User: The target is a bacterial DUF5615 domain-containing protein, and the binder is a minibinder.

Target sequence: MSIKFLLDENIPYALIDLLESRGFTVMHLKRIGKGGIRNGEVYEFAEKNKMWIITRDADFQNIKKFNTYNVAGIILIKLTLTKTDYLLKSLKRFLDKYNDKLSEKRLIIVEDYVVRVY

Starting binder: QYLGVEFNDDIQAEVKLEEEGDELTLTLILRSPNAKLVLQRISVAINVMIDIFANELGISKEEVLKKIKKMKRETRIEDGNLIIEIEIVVNIQ

The two are predicted to dock like this:
């Protein structure tokens, strides 16, 4: 079964191409007409569809809230630079090195030098 | 409970979180043949450890800093690798 990603509205569309090139199924909230929905609604949509959430919103790092929802997982982007090119480079590195972390429900925080996994 | 810390650089990291009584202890061990790189990442490592405590306790980083009971750092060389072991103990209460 292919891993499914739900991209929060603030995630650049270029990440869709990267993820699809790696064999993943990808939805982007803005493309499906759900831009601007509340974080609880993002959790609910991801839970219903068994998706990994990719977001920059720090609200999603709350471990107790993460444990409340039966989502596939969360990748929180906490990079200091907002440029799309840097995000793509960081995510490529993550996918190349840490693909096995996607096999179980995890909260993953991607920072400039470090990846934290819960 | 799983807890993982992975550096992007040529640094191997091991992390252990232990709860004993009213204390929570986090140990982070960094290993690399590139001593300069490891030394450059000490502040990153400490900030990561503080963030982990904040997440585990559900409190702010500022509150974690007030709860620090001990902080130790040890440095050694083994087989051409620089090893830095950082231990931070916080009060849970």

All structures and effects here come from prediction, with no binding measured.

How does a variant fare with aspartate in place of the binder's Glu6, alanine in place of Val48 and leucine in place of Asn55?

Model: It is predicted to bind far more weakly, with no reliable placement on the target. In the starting design, Glu6 pairs its backbone with target Val115 and lies against Tyr98. On the binder's first helix, Val48 touches target Val114 and Arg116, while Asn55 hydrogen-bonds to target Tyr118. Shortening Glu6 and Val48 may cost packing.

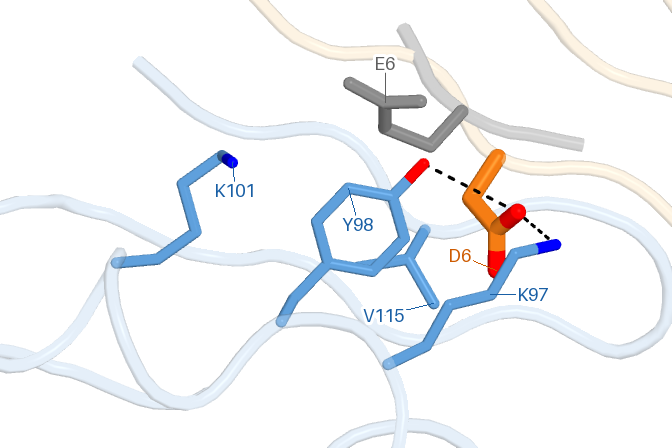
Aspartate in place of Glu6 near target Tyr98 and Val115, with the old side chain gray, the new orange and target residues blue. Dashes in these pictures mark polar contacts in a single prediction; the text goes by what most predictions agree on, which may be fewer bonds.

User: What about leucine in place of Phe7, glutamate in place of Asp51 and glutamine in place of Glu56?

Model: These edits are predicted to diminish binding sharply, leaving the binder's position uncertain. The incumbent, still the starting design, rests Phe7 on target Val114. Its Asp51 forms a salt bridge with target Arg116 but also sits near the like-charged Glu111, so side-chain length could matter. Binder Glu56 only grazes the target.

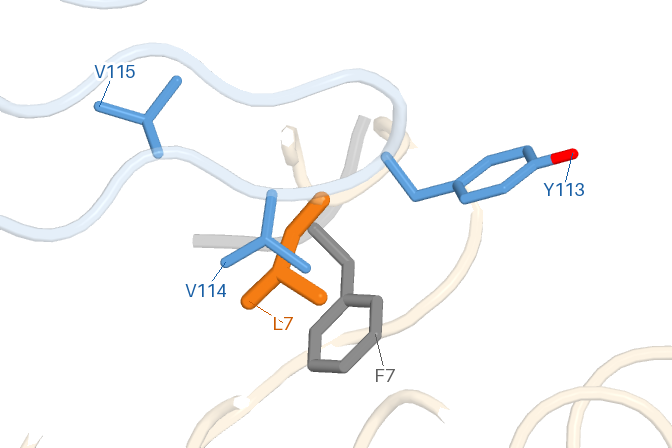
Leucine in place of Phe7, overlaid on the incumbent's pose, near target Tyr113, Val114 and Val115.

User: And phenylalanine in place of Tyr2, lysine in place of Leu3 and isoleucine in place of Asn8?

Model: The modelled interaction gets weaker. Binder residue 2, now without a hydroxyl, loses its hydrogen bond to target Lys101 and leaves Arg106 and Val117 for Tyr118. Lys3 gains backbone pairing with target Val117. Ile8 keeps its main neighbours but drops asparagine's hydrogen bond to the backbone of target Asp112. The losses may outweigh the gain.

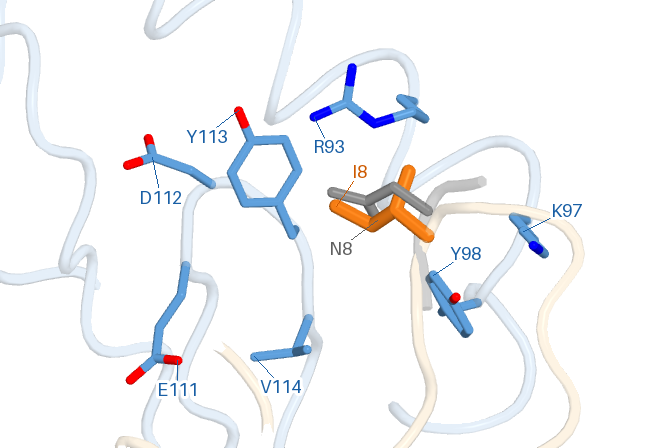
Isoleucine in place of Asn8, near target Arg93, Asp112 and Tyr113.

User: Suppose the helix has asparagine in place of Asp51, leucine in place of Ile52 and arginine in place of Asn55?

Model: That is predicted to be strongly deleterious, and no dependable complex emerges. Asparagine lacks the charge for a salt bridge with target Arg116, and arginine brings a positive charge where Asn55 meets target Ile63 and Tyr118. Either could hurt. Binder Ile52 is peripheral.

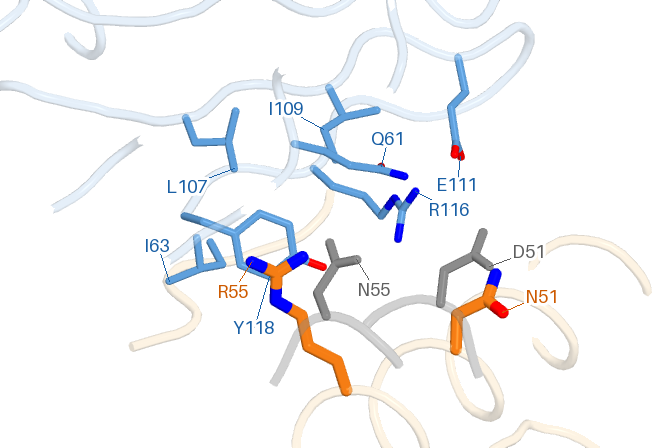
Arginine in place of Asn55 and asparagine in place of Asp51, near target Ile63, Arg116 and Tyr118.

User: What does tryptophan do in place of each of Tyr2, Leu3 and Asp51?

Model: Predicted binding falls steeply, and the pose is unresolved. The incumbent's Tyr2 and Leu3 sit in a loop against target Val117 and Tyr118, respectively. The bulky rings may fit poorly there, and Asp51's charge is gone too.

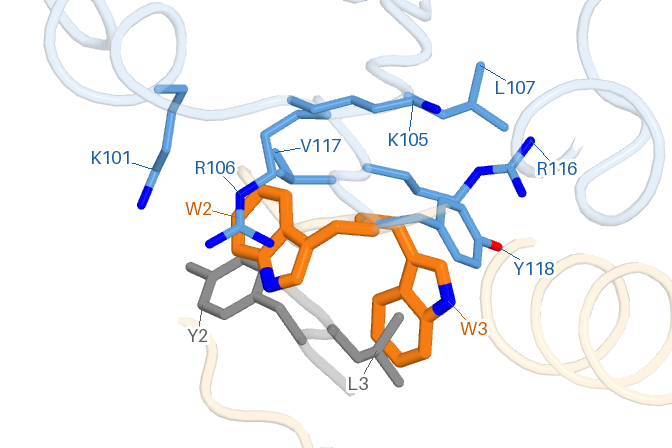
Tryptophan in place of Tyr2 and Leu3, overlaid on the incumbent's pose, near target Arg106, Val117 and Tyr118.

User: How about valine in place of Leu3, alanine in place of Asn8 and methionine in place of Ile52?

Model: This variant is expected to bind much more weakly, with no trustworthy pose. Alanine is probably too short to reproduce Asn8's packing against target Arg93 and Tyr113, though the other edits could contribute.

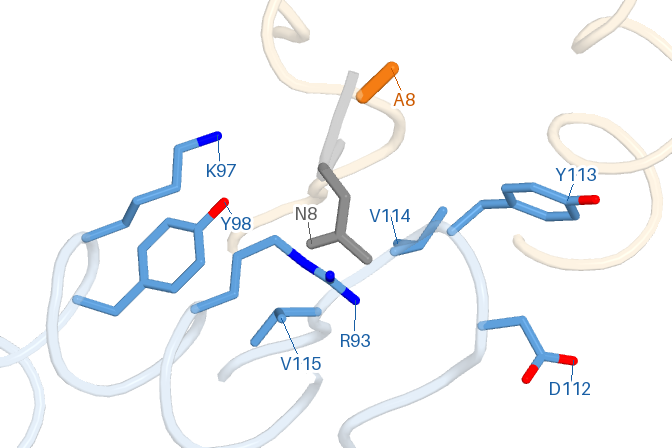
Alanine in place of Asn8, overlaid on the incumbent's pose, near target Arg93 and Tyr113.

User: And glutamate in place of Val5, threonine in place of Asn55 and methionine in place of Glu56?

Model: The modelled interaction gets far weaker and has no clear geometry. Binder Val5 hardly meets the target, but a charge there might unsettle its strand. Threonine, branched next to the backbone, suits helices poorly and may not reach target Tyr118 as Asn55 does.

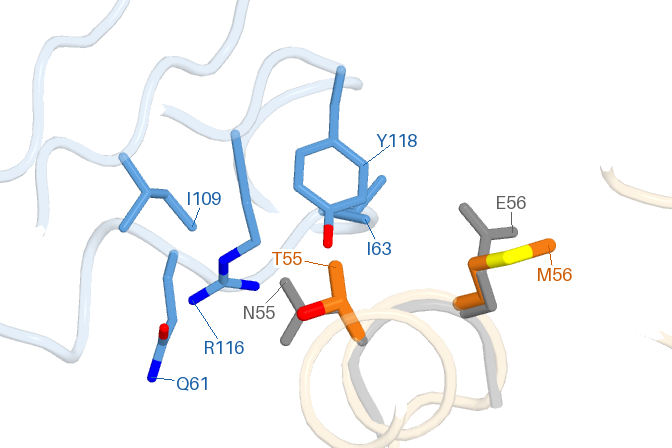
Threonine in place of Asn55 and methionine in place of Glu56, overlaid on the incumbent's pose, near target Ile63 and Tyr118.

User: What happens with valine in place of Tyr2, proline in place of Asn8 and asparagine in place of Arg41?

Model: The set is predicted to be highly deleterious, and the binder cannot be placed with confidence. Proline has no amide hydrogen to donate, which could break residue 8's backbone pairing with target Tyr113. The other edits shrink Tyr2, which covers target Arg106 and Val117, and the helical Arg41, which leans on target Tyr113.

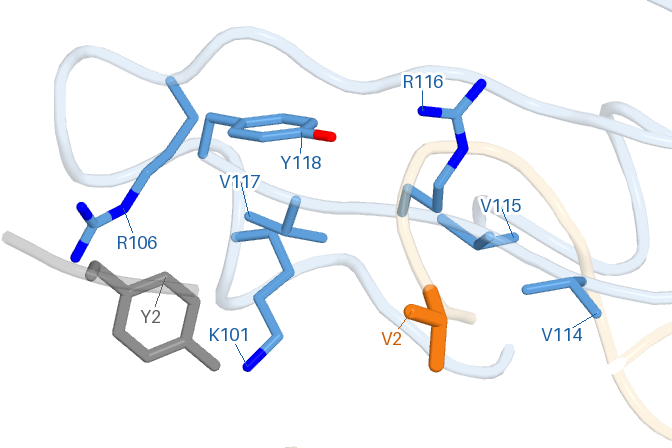
Valine in place of Tyr2, overlaid on the incumbent's pose, near target Lys101, Arg106 and Val117.

User: What about phenylalanine in place of Leu3, asparagine in place of Glu6 and glutamate in place of Asp51?

Model: They are predicted to diminish binding greatly, again without a credible pose. Asparagine, short like aspartate, may cover target Tyr98 poorly. Glutamate at binder position 51 recurs in a poor variant, but always alongside other edits, so its role is unclear.

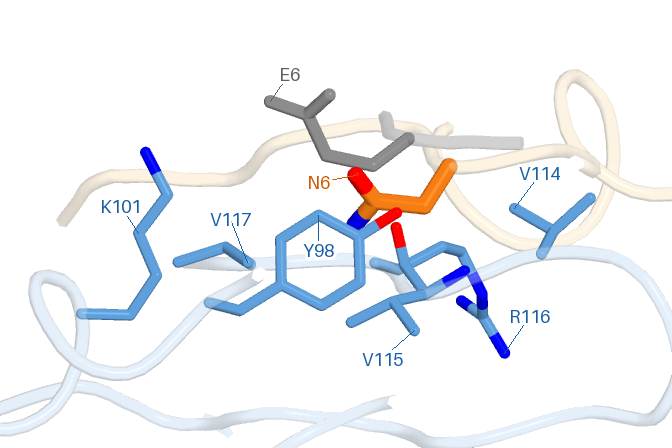
Asparagine in place of Glu6, overlaid on the incumbent's pose, near target Tyr98 and Val115.

User: And leucine in place of Val5, lysine in place of Glu6 and alanine in place of Asn8?

Model: Much weaker binding is predicted, with the arrangement in doubt. Lysine puts a positive charge near target Lys97 and Lys101, which might repel it, while alanine again trims the side chain facing target Arg93 and Tyr113.

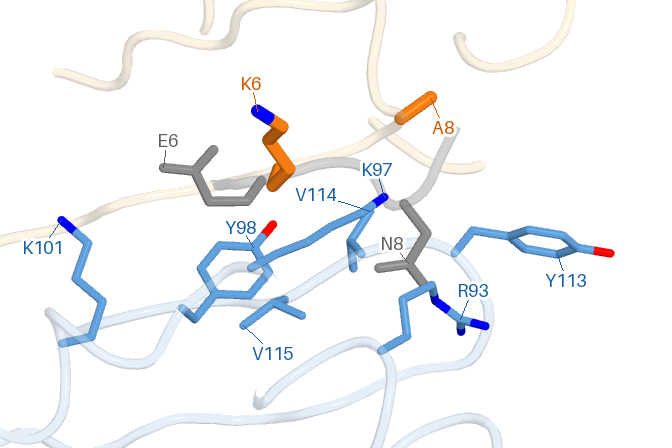
Lysine in place of Glu6 and alanine in place of Asn8, near target Arg93, Lys97, Tyr98 and Lys101.

User: How does valine in place of Ile52 do alone?

Model: It is predicted to be deleterious. Isoleucine brushes target Arg116 and Tyr118, whereas the smaller valine brushes only Tyr118. Elsewhere, binder Tyr2 loses its hydrogen bond to target Lys101. The helix may settle differently, but such faint local contacts explain little.

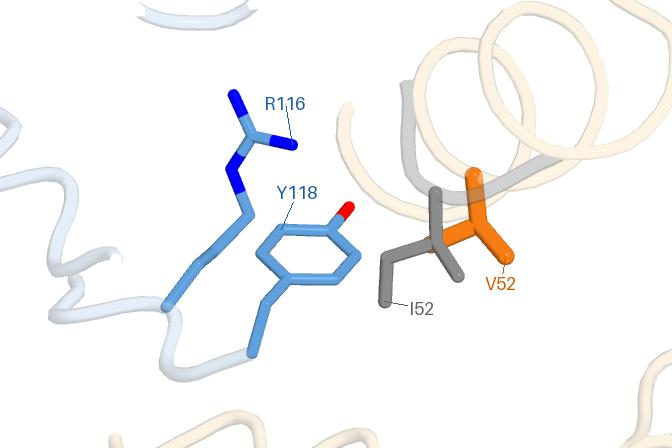
Valine in place of Ile52, near target Arg116 and Tyr118.

User: And phenylalanine in place of Asn55?

Model: The edit is predicted to boost binding greatly, and this variant becomes the incumbent. The ring gives up asparagine's hydrogen bond to target Tyr118, keeps the packing on Ile63 and Tyr118, and extends to Gln61 and Leu107. Covering this largely nonpolar patch seems worth more than the bond. Leucine's earlier poor showing could reflect its smaller size or its companion edits.

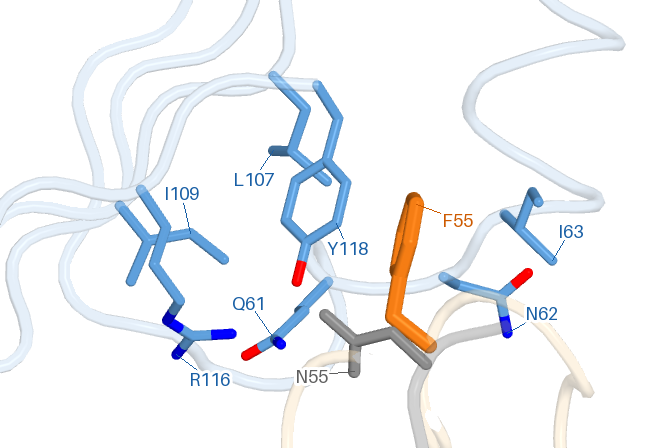
Phenylalanine in place of Asn55, among target Gln61, Ile63, Leu107 and Tyr118.

User: What about methionine in place of Phe7?

Model: The modelled interaction gets much weaker, and the pose becomes unreliable. Phe7 lies against target Val114, and its flat, rigid ring may also brace the binder's strand. Flexible methionine apparently cannot substitute, and the earlier leucine variant fits that reading.

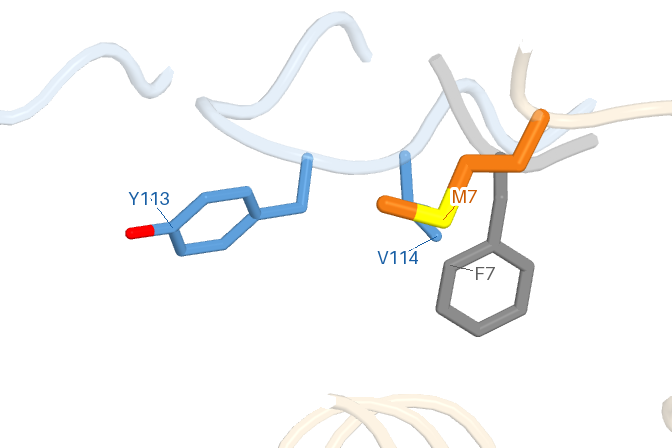
Methionine in place of Phe7, overlaid on the incumbent's pose, near target Tyr113 and Val114.

User: What comes of leucine in place of both Glu6 and Asn8, with aspartate in place of Glu62?

Model: This variant is predicted to bind more tightly and takes over as incumbent. Both leucines preserve the backbone pairing. Leu6 adds target Lys101 and Val117 to its contact with Tyr98, and Leu8 adds target Phe94 and Val115, which isoleucine did not reach. Binder Phe7 and Asp9 gain backbone hydrogen bonds with target Tyr98 and Lys97, respectively.

Wider nonpolar packing plausibly offsets the lost bond to target Asp112 and the loss of binder Asp51's salt bridge. Binder residue 62, on the second helix, makes no lasting target contact, but no edit is isolated.

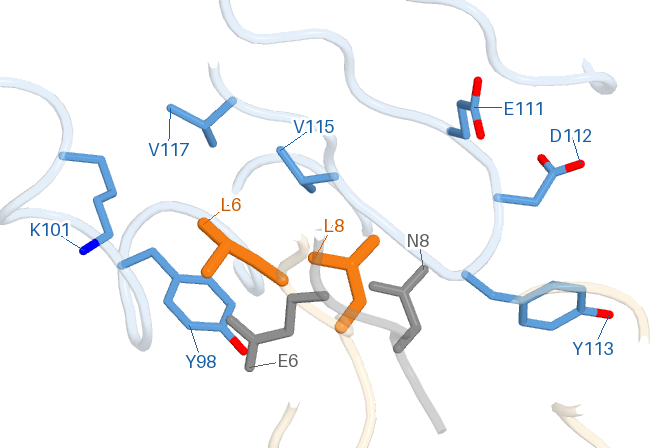
Leucine in place of Asn8 and Glu6, near target Tyr98, Tyr113, Val115 and Val117.

User: And valine in place of Leu3, glutamate in place of Gly4 and glutamate in place of Asp9?

Model: The combination is predicted to be beneficial and becomes the incumbent. Glu4 retains glycine's backbone pairing with target Val117, while its side chain presses on that residue and forms a salt bridge with Lys101. Val3 and Glu9 keep their predecessors' contacts. Binder Tyr2 now reaches target Tyr118, and Leu8 gains a backbone hydrogen bond with target Arg93. Glu4 looks the likeliest contributor, though it is not tested alone.

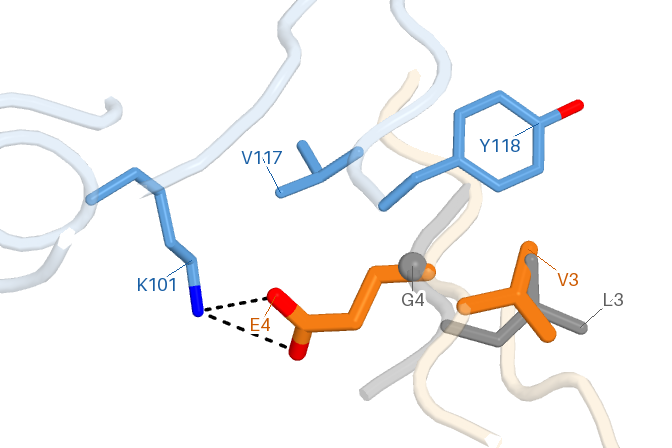
Glutamate in place of Gly4 and valine in place of Leu3, near target Lys101, Val117 and Tyr118.

User: What about asparagine in place of Glu9, alanine in place of Asp51 and tyrosine in place of Phe55?

Model: It is predicted to bind far more weakly, so the incumbent stays. The edited residues keep their bonding and packing partners, and binder Glu4 even gains a salt bridge with target Arg106. However, binder Tyr2 and Glu4 stop packing on target Val117, and Tyr2 leaves Tyr118. Tyrosine's hydroxyl may suit the nonpolar patch poorly, but the contacts do not fully explain the drop.

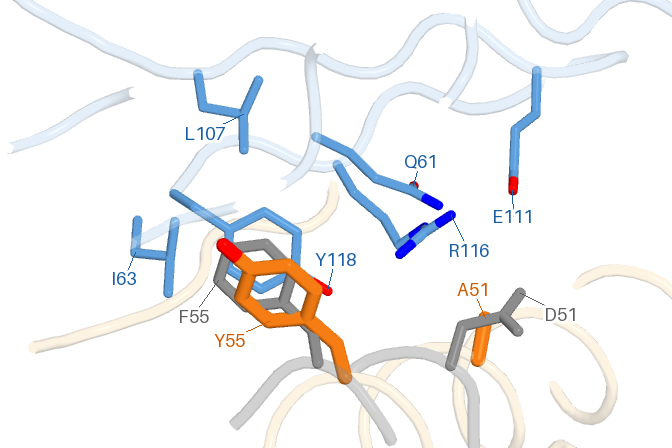
Tyrosine in place of Phe55 and alanine in place of Asp51, near target Ile63, Leu107, Arg116 and Tyr118.

User: Which design is best overall, and what does this target want?

Model: The best carries Val3, Glu4, Leu6, Leu8, Glu9, Phe55 and Asp62. It is predicted to bind far more tightly than the start, with a confidently modelled interface.

Final binder: QYVEVLFLEDIQAEVKLEEEGDELTLTLILRSPNAKLVLQRISVAINVMIDIFAFELGISKDEVLKKIKKMKRETRIEDGNLIIEIEIVVNIQ

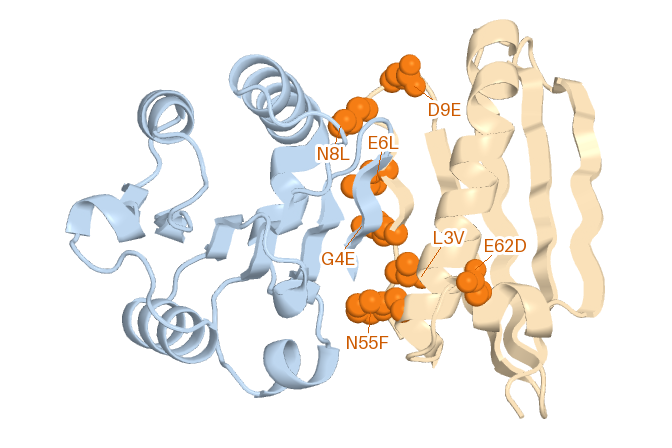
The final complex, target pale blue and binder pale orange, with side chains that differ from the start as orange spheres.

The predictions favor backbone pairing from binder positions 4, 6 and 8 to target Val117, Val115 and Tyr113. Along that stretch they favor an acid at 4 facing target Lys101, leucines at 6 and 8 against the target's nonpolar and aromatic residues, and phenylalanine at 7. On the binder's helix, phenylalanine at 55, covering target Ile63, Leu107 and Tyr118, is the clearest single gain. Tyr2, Arg41, Val44, Val48 and Asp51 complete the interface.

Avoid methionine at 7 and valine at 52, each unfavorable alone. Replacing Tyr2 or Asp51, putting short polar residues or lysine at 6, alanine or proline at 8, or tyrosine at 55 also looks risky, though that evidence comes only from combined edits.